# Side-chain chemistry in a minibinder against TusB

A binder must cover nonpolar surface without stranding the polar groups beside it. On the sulfurtransferase complex subunit TusB, from Pseudomonadota, the site mixes aromatic and aliphatic side chains with charged residues and accessible backbone. All structures and outcomes described here are model predictions, untested by experiment.

Target sequence: MTLHLLSRMIETREVAALLNATLRPGDTCLFIQSGVYLAVNNRFGELFSSPVSETVNFRALADHVSARGLSDLLAPKIHTIDYTEFVTLSAENDKCITW

Starting minibinder, 85 residues: SRKKRMKALRKIFKYFAKAMKAAKKGDKKKVAKYMEKFIDEDVKVVENYPPREEDDYEEFMDIAEGDPDVINFMKNYFKGLKARS

This is the structural model for those sequences.
Amino acid sequence: MTLHLLSRMIETREVAALLNATLRPGDTCLFIQSGVYLAVNNRFGELFSSPVSETVNFRALADHVSARGLSDLLAPKIHTIDYTEFVTLSAENDKCITW
Amino acid sequence: SRKKRMKALRKIFKYFAKAMKAAKKGDKKKVAKYMEKFIDEDVKVVENYPPREEDDYEEFMDIAEGDPDVINFMKNYFKGLKARS
């Protein structure tokens, strides 16, 4: 299973299409830094509209979300994690891709 | 250059190893500190250093100090770099 680190805005349809084509069941997407803006309601639904996204785990780094004032704006599927959970998650996956 | 790439990769693995050690001790402040440094270096590598076929986690085994979680992370990190290309 792959950990996808989403560290910045996805600005092109080509990158969005590649991400969605790369997702596999049981993968985790973790939003960090300015990538947390992708976890906000309307934006999240636009980016992750494919059927495989129903089988993907969505997480956001709590400190990065709160630093940007986004805590109340996250899409319903997004669960926040702390840095300790981030370390554990990074070590448990088979592959880690930073976007 | 290869030297700059290897230095950047050593920083990534060093910060992750320190974060893992801190996590096992329950030191949340140090985990946060080292994971922030890890994030910054990871972003730089992704932006500045294309993956190379000769990249191998075994050159960095000294950093892991026998910790299987750090070794597994280093393996996963290289798999991810190569998967993007």

The binder initially meets the target's helical surface through helices 1 and 2, while helices 2 and 4 reach the strand at target residues 95–98. Each step alters the working design, the best binder so far, and is compared with it. Substituted positions always belong to the binder.

## M20I/A32F/E36V

For this binder, M20I/A32F/E36V is predicted to hinder binding severely. Beforehand, Met20 rests on target Val87, Ala32 lies against target Tyr83, and Glu36 hydrogen-bonds to target His64 and Tyr83. The variant cannot be placed reliably. Valine cannot make those bonds and phenylalanine may crowd the tyrosine, but the effects are inseparable.

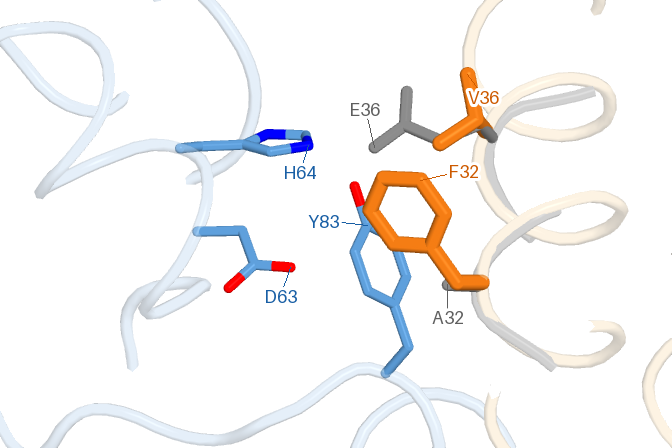
E36V and A32F near target Asp63, His64 and Tyr83, with old side chains gray, new ones orange and target residues blue. These views use one predicted model apiece and draw its polar contacts as dashes; some don't hold up in repeat predictions, and the text doesn't count them.

## E47S/K79H

With E47S/K79H, the binder is predicted to bind more strongly and becomes the working design. Ser47 gives up glutamate's salt bridge to target Arg8. His79 still lies against target Lys95 and adds a hydrogen bond to the target's Asp94 backbone. That bond, or removing a positive charge beside Lys95, may help, although neither substitution is isolated.

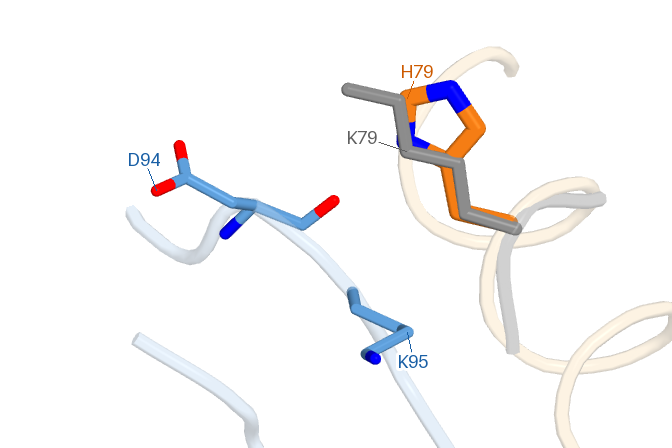
K79H beside target Asp94 and Lys95.

## A19G/D42E/H79Y

Judged against the working design, the A19G/D42E/H79Y variant's modelled hold is much looser. Gly19 still only grazes target Val87, and Glu42 retains the hydrogen bond to target Thr98. Tyr79 loses the bond to target Asp94, and binder Asn76 loses its backbone pairing with target Cys96. These losses plausibly outweigh new packing between binder Phe38 and target Phe86.

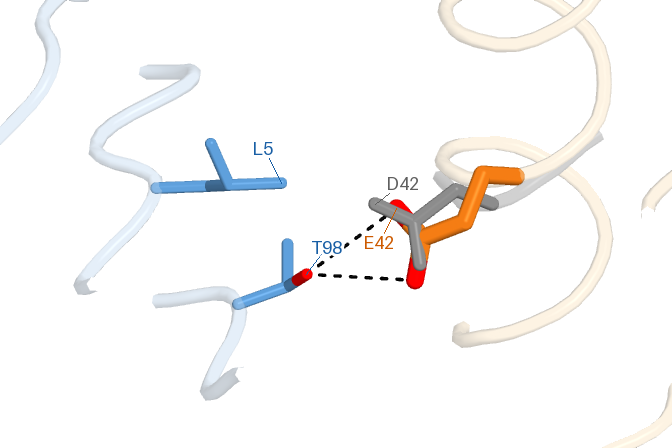
D42E beside target Leu5 and Thr98.

## N76L

There is reason to expect that N76L makes binding much weaker. Asn76, in helix 4, hydrogen-bonds to the target's Asn93 backbone and pairs its own backbone with target Cys96. Leucine lies against target residues 93–95 but keeps neither bond. Its similar size suggests that the missing amide is what matters.

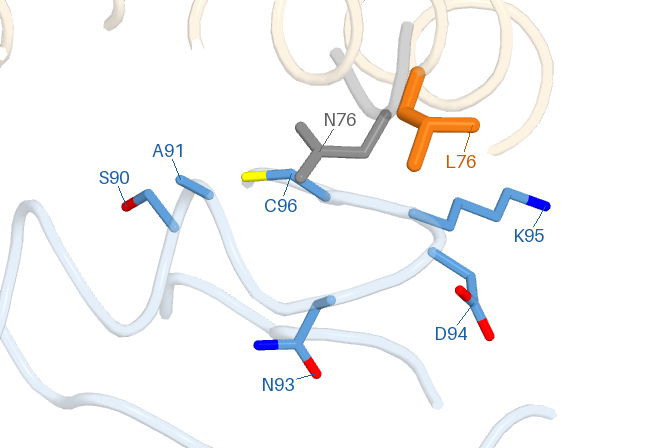
N76L beside target Ser90, Ala91 and Asn93 through Cys96.

## E36K/D40G

Carrying E36K/D40G, the binder is greatly impaired in predicted binding. Lys36 still touches target Tyr83 but loses glutamate's hydrogen bonds to it and to target His64. Gly40 loses a marginal contact with target Gln33. Replacing an acceptor with a donor is one likely cost, and glycine may also loosen helix 2.

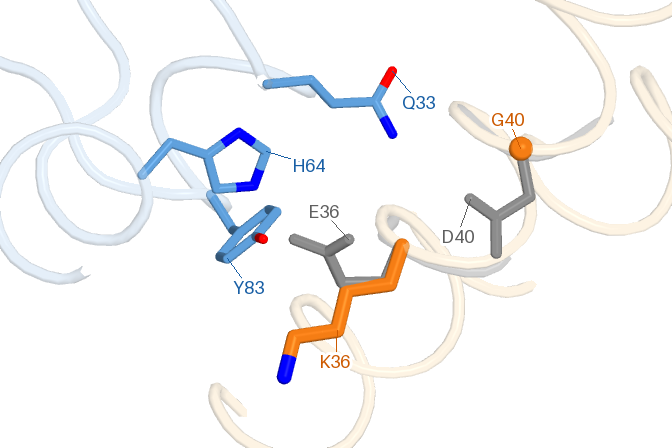
E36K and D40G near target Gln33, His64 and Tyr83.

## G80D/L81I

G80D/L81I is predicted to hinder binding severely, leaving no dependable pose. Gly80 skims target Lys95, Cys96 and Ile97, while Leu81 grazes Cys96. Aspartate may find too little room against this strand, and branched isoleucine may strain helix 4.

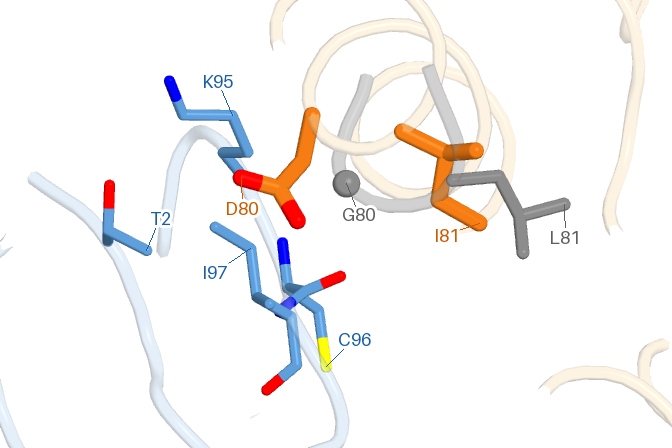
G80D and L81I, overlaid on the earlier design's pose, near target Thr2, Lys95, Cys96 and Ile97.

## R10K

The R10K binder is computed to bind more strongly and replaces the working design. Neither arginine nor lysine at this helix 1 position touches the target consistently, so the contacts do not explain the gain.

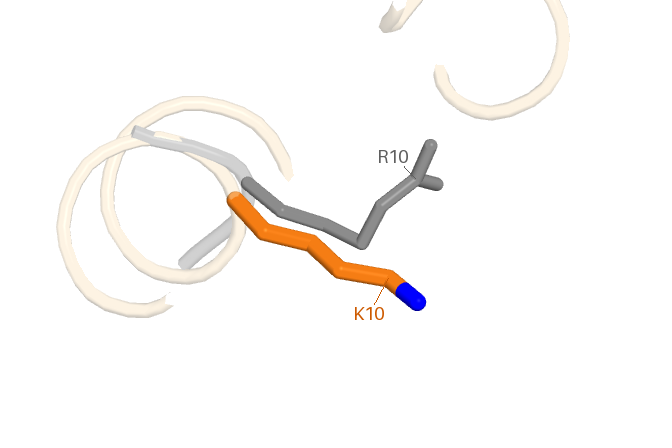
R10K, with no target residue close enough to be drawn.

## I39L/N76L

Against the working design, the I39L/N76L variant's predicted hold is far looser. Ile39 normally nestles among target Ile32, Gln33 and Phe86, but the variant has no trustworthy placement. Because N76L is already costly alone, this step says little about leucine at 39.

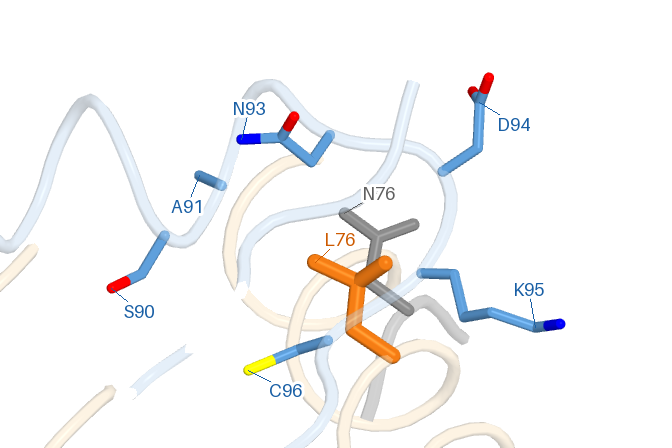
N76L near target Ser90, Ala91 and Asn93 through Cys96.

## N76R/A83S

N76R/A83S is expected to make binding much weaker. Arg76 hydrogen-bonds to the backbone of target Ala91 and Asn93, and Ser83 gains a bond to target Lys95. However, the pairing with target Cys96 disappears, as do the bonds from binder Asn72 to target Ala91 and binder His79 to target Asp94. The longer arginine may shift helix 4, suggesting that geometry matters alongside polarity.

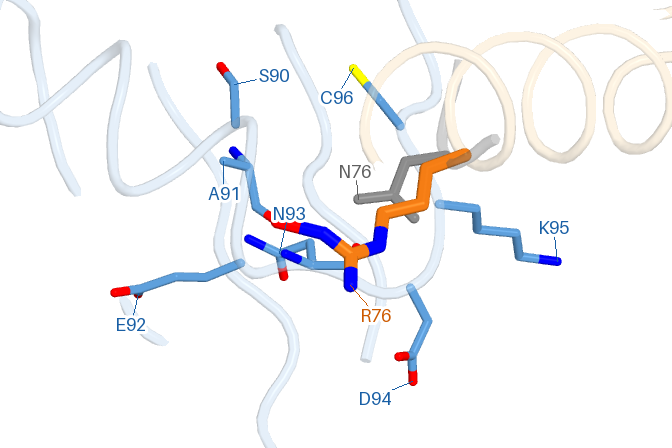
N76R beside target Ser90 through Cys96.

## F16L/Y77F/G80A

Carrying F16L/Y77F/G80A, the binder is severely impaired in modelled binding and cannot be positioned with confidence. Phe16 had covered target Val87 and Ser90, while Tyr77 and Gly80 lay at the fringe of target Cys96. Losing a ring, dropping a hydroxyl or adding a methyl near the strand could each contribute.

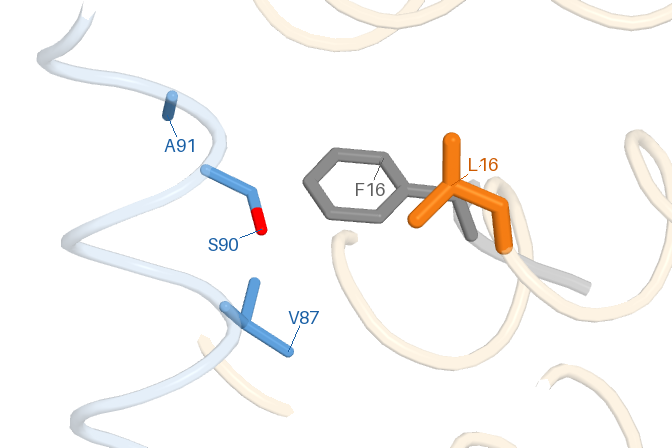
F16L near target Val87, Ser90 and Ala91.

## F16L

On its own, F16L is predicted to hinder binding, though less severely. Leucine loses target Val87 and only brushes Ser90. Binder Met20 and Asp69 now meet target Ala91, and binder Phe73 meets target Cys96, but binder His79 loses its bond to target Asp94. This rearrangement apparently cannot replace the ring's broad coverage.

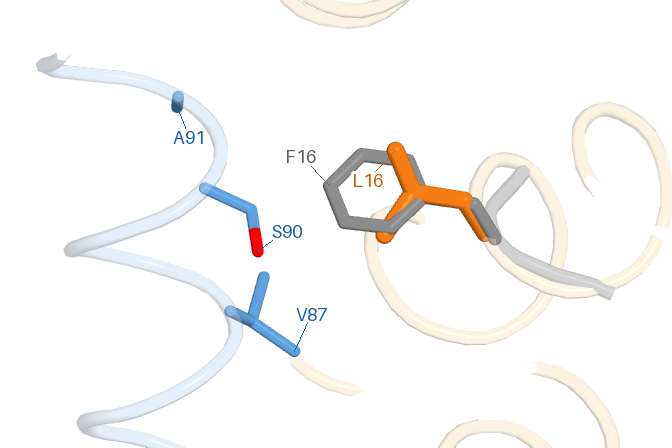
F16L beside target Val87, Ser90 and Ala91.

## F38L/D40K/L81I

With F38L/D40K/L81I, the binder is computed to bind far more weakly, and its pose is uncertain. Phe38, Asp40 and Leu81 had only grazed target Phe86, Gln33 and Cys96, respectively. Such light contacts hardly explain the loss, which might arise within the binder's fold.

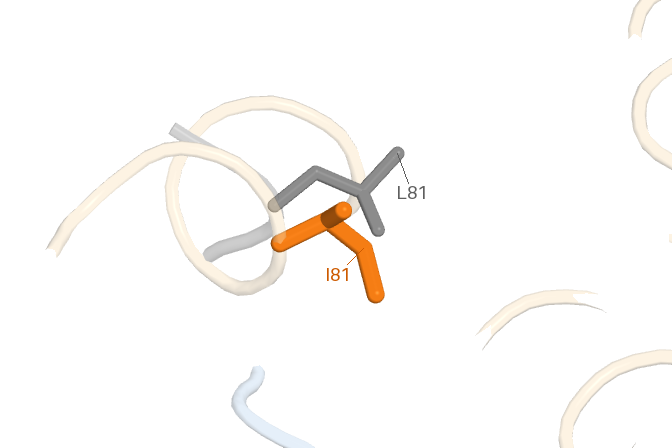
L81I overlaid on the earlier design's pose, with no target residue close enough to be drawn.

## N76L with Lys10 present

Judged against a working design that now includes R10K, the N76L variant's predicted hold is again much looser. This time no reliable pose emerges, consistent with a need for asparagine's bonds to target Asn93 and Cys96.

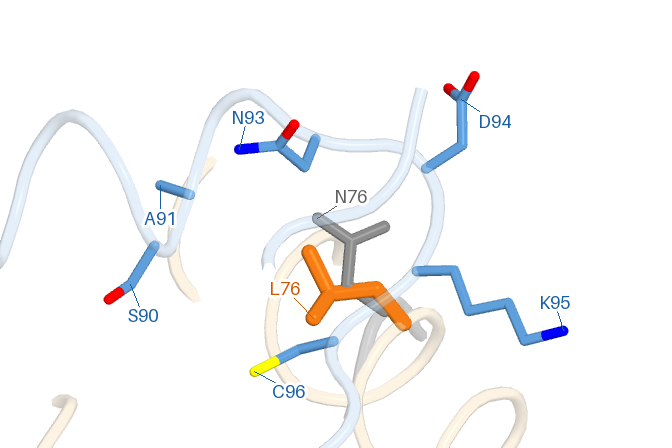
N76L near target Ser90, Ala91 and Asn93 through Cys96.

## A32L/I39L/F73S

There is reason to expect that A32L/I39L/F73S weakens binding greatly, and no credible pose remains. The substitutions add bulk against target Tyr83, move a branch beside target Ile32 and Phe86, and remove the ring resting on target Ser90. Any could disturb the fit.

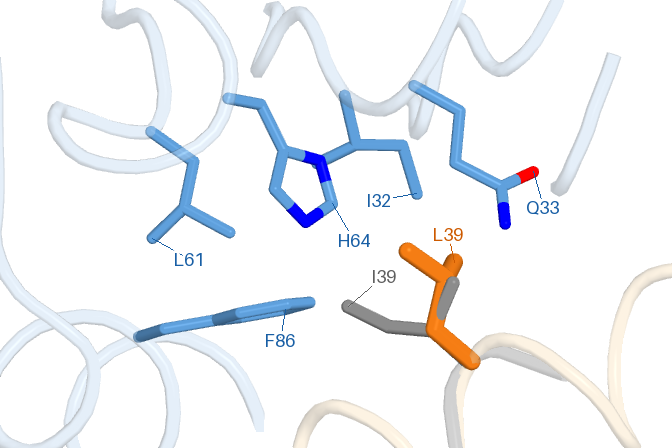
I39L, overlaid on the earlier design's pose, near target Ile32, Gln33, Leu61, His64 and Phe86.

## F73T/R84N

Carrying F73T/R84N, the binder is greatly impaired in predicted binding. Thr73 keeps contact with target Ser90 and bonds to its backbone. Asn84 preserves the bond to the target's Thr98 backbone, touches target Ile97 and removes a positive charge near target Arg8. Against these apparent gains, binder His79 loses its bond to target Asp94, and the missing ring at 73 may have supported the binder's own packing.

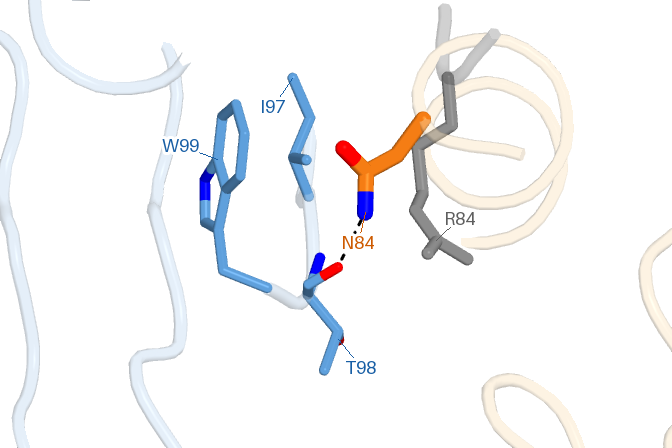
R84N beside target Ile97, Thr98 and Trp99.

## V45F/N72K/H79K

V45F/N72K/H79K is predicted to help binding and is carried forward. Position 45 makes no consistent target contact before or after. Lys72 exchanges asparagine's bond to the target's Ala91 backbone for packing on Ala91 and a bond to the Glu92 backbone, a reach suited to its long side chain. Restored Lys79 touches target Lys95 without bonding to Asp94, so that bond appears dispensable. Binder Ala83 settles onto target Ile97, and binder Arg84 no longer crowds target Arg8. No single substitution can be credited.

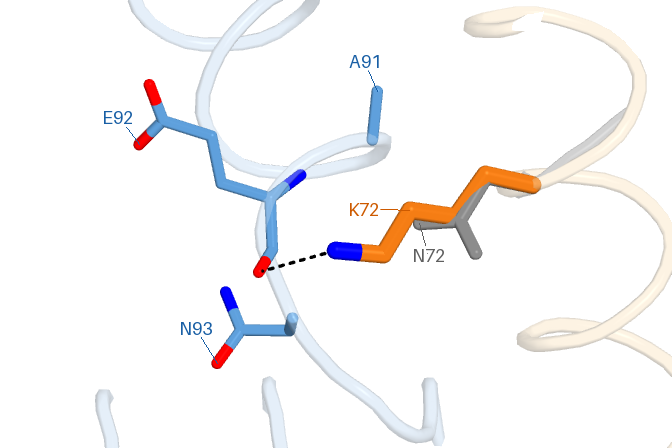
N72K beside target Ala91, Glu92 and Asn93.

## A19I/I39V/N76D

With A19I/I39V/N76D, the binder is computed to bind far more weakly and lacks a reliable pose. Asn76 in the working design bonds to the backbone of both target Ser90 and Asn93, and aspartate cannot donate to backbone carbonyls. Added bulk near target Val87 and a shorter side chain against target Phe86 may also contribute.

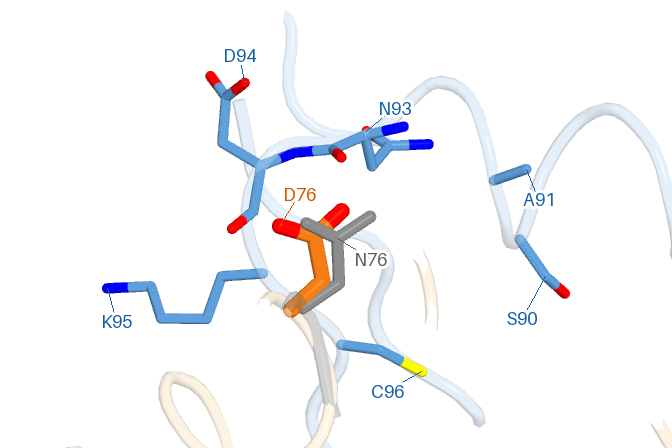
N76D, overlaid on the earlier design's pose, near target Ser90, Ala91 and Asn93 through Cys96.

## V43S/V46A/A83K

Judged against the working design, the V43S/V46A/A83K variant's modelled hold is much looser. Ala46 and Lys83 maintain contact with target Thr98 and Ile97, respectively. Ser43 and binder Ser47 gain hydrogen bonds to target Gln33 and Arg8, while binder Asn76 loses its bond to target Ser90. The new bonds may not repay that loss and the removal of two nonpolar valines.

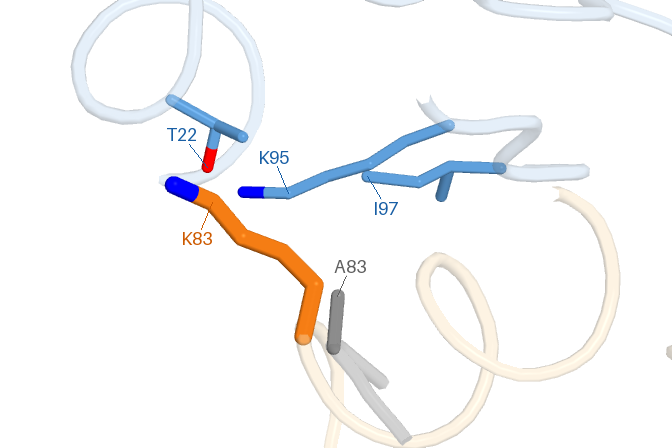
A83K near target Thr22, Lys95 and Ile97.

## What TusB asks of a binder

The best design carries R10K/V45F/E47S/N72K, with position 79 returned to lysine. It has a confidently modelled interface and is predicted to bind far better than the starting design.

Best design: SRKKRMKALKKIFKYFAKAMKAAKKGDKKKVAKYMEKFIDEDVKFVSNYPPREEDDYEEFMDIAEGDPDVIKFMKNYFKGLKARS

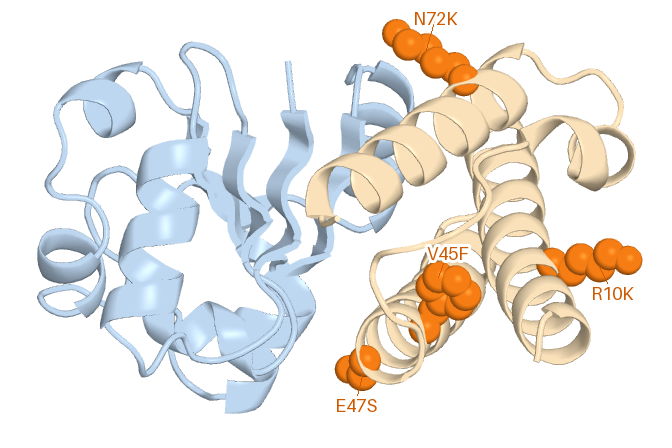
The whole final complex, with the target pale blue, the binder pale orange and side chains that differ from the start as orange spheres.

The predictions favor nonpolar coverage of target Tyr83, Phe86, Val87 and Ser90, supplied by binder Phe16, Met20, Val31, Ala32, Met35, Ile39 and Phe73. The case for an aromatic ring is clearest at 16, where leucine alone is unfavorable.

They also favor precisely placed polar groups. Binder Asn76 has the strongest support, with a compact amide suited to the target's Ser90 and Asn93 backbone and a main-chain pairing with Cys96. Binder Glu36 offers acceptors to target His64 and Tyr83, while binder Asp40 and Asp42 engage target Gln33 and Thr98. A lysine at binder position 72 can reach the target's Glu92 backbone.

The predictions argue most directly against leucine at binder positions 16 and 76. More tentatively, since these changes come only in combination, they discourage charge at 76, loss of the carboxylate at 36, reshaping at 39, a small polar residue at 73, and added bulk at 32 or 80. Extra hydrogen bonds alone do not ensure better predicted binding, particularly when those around Asn76 are disturbed.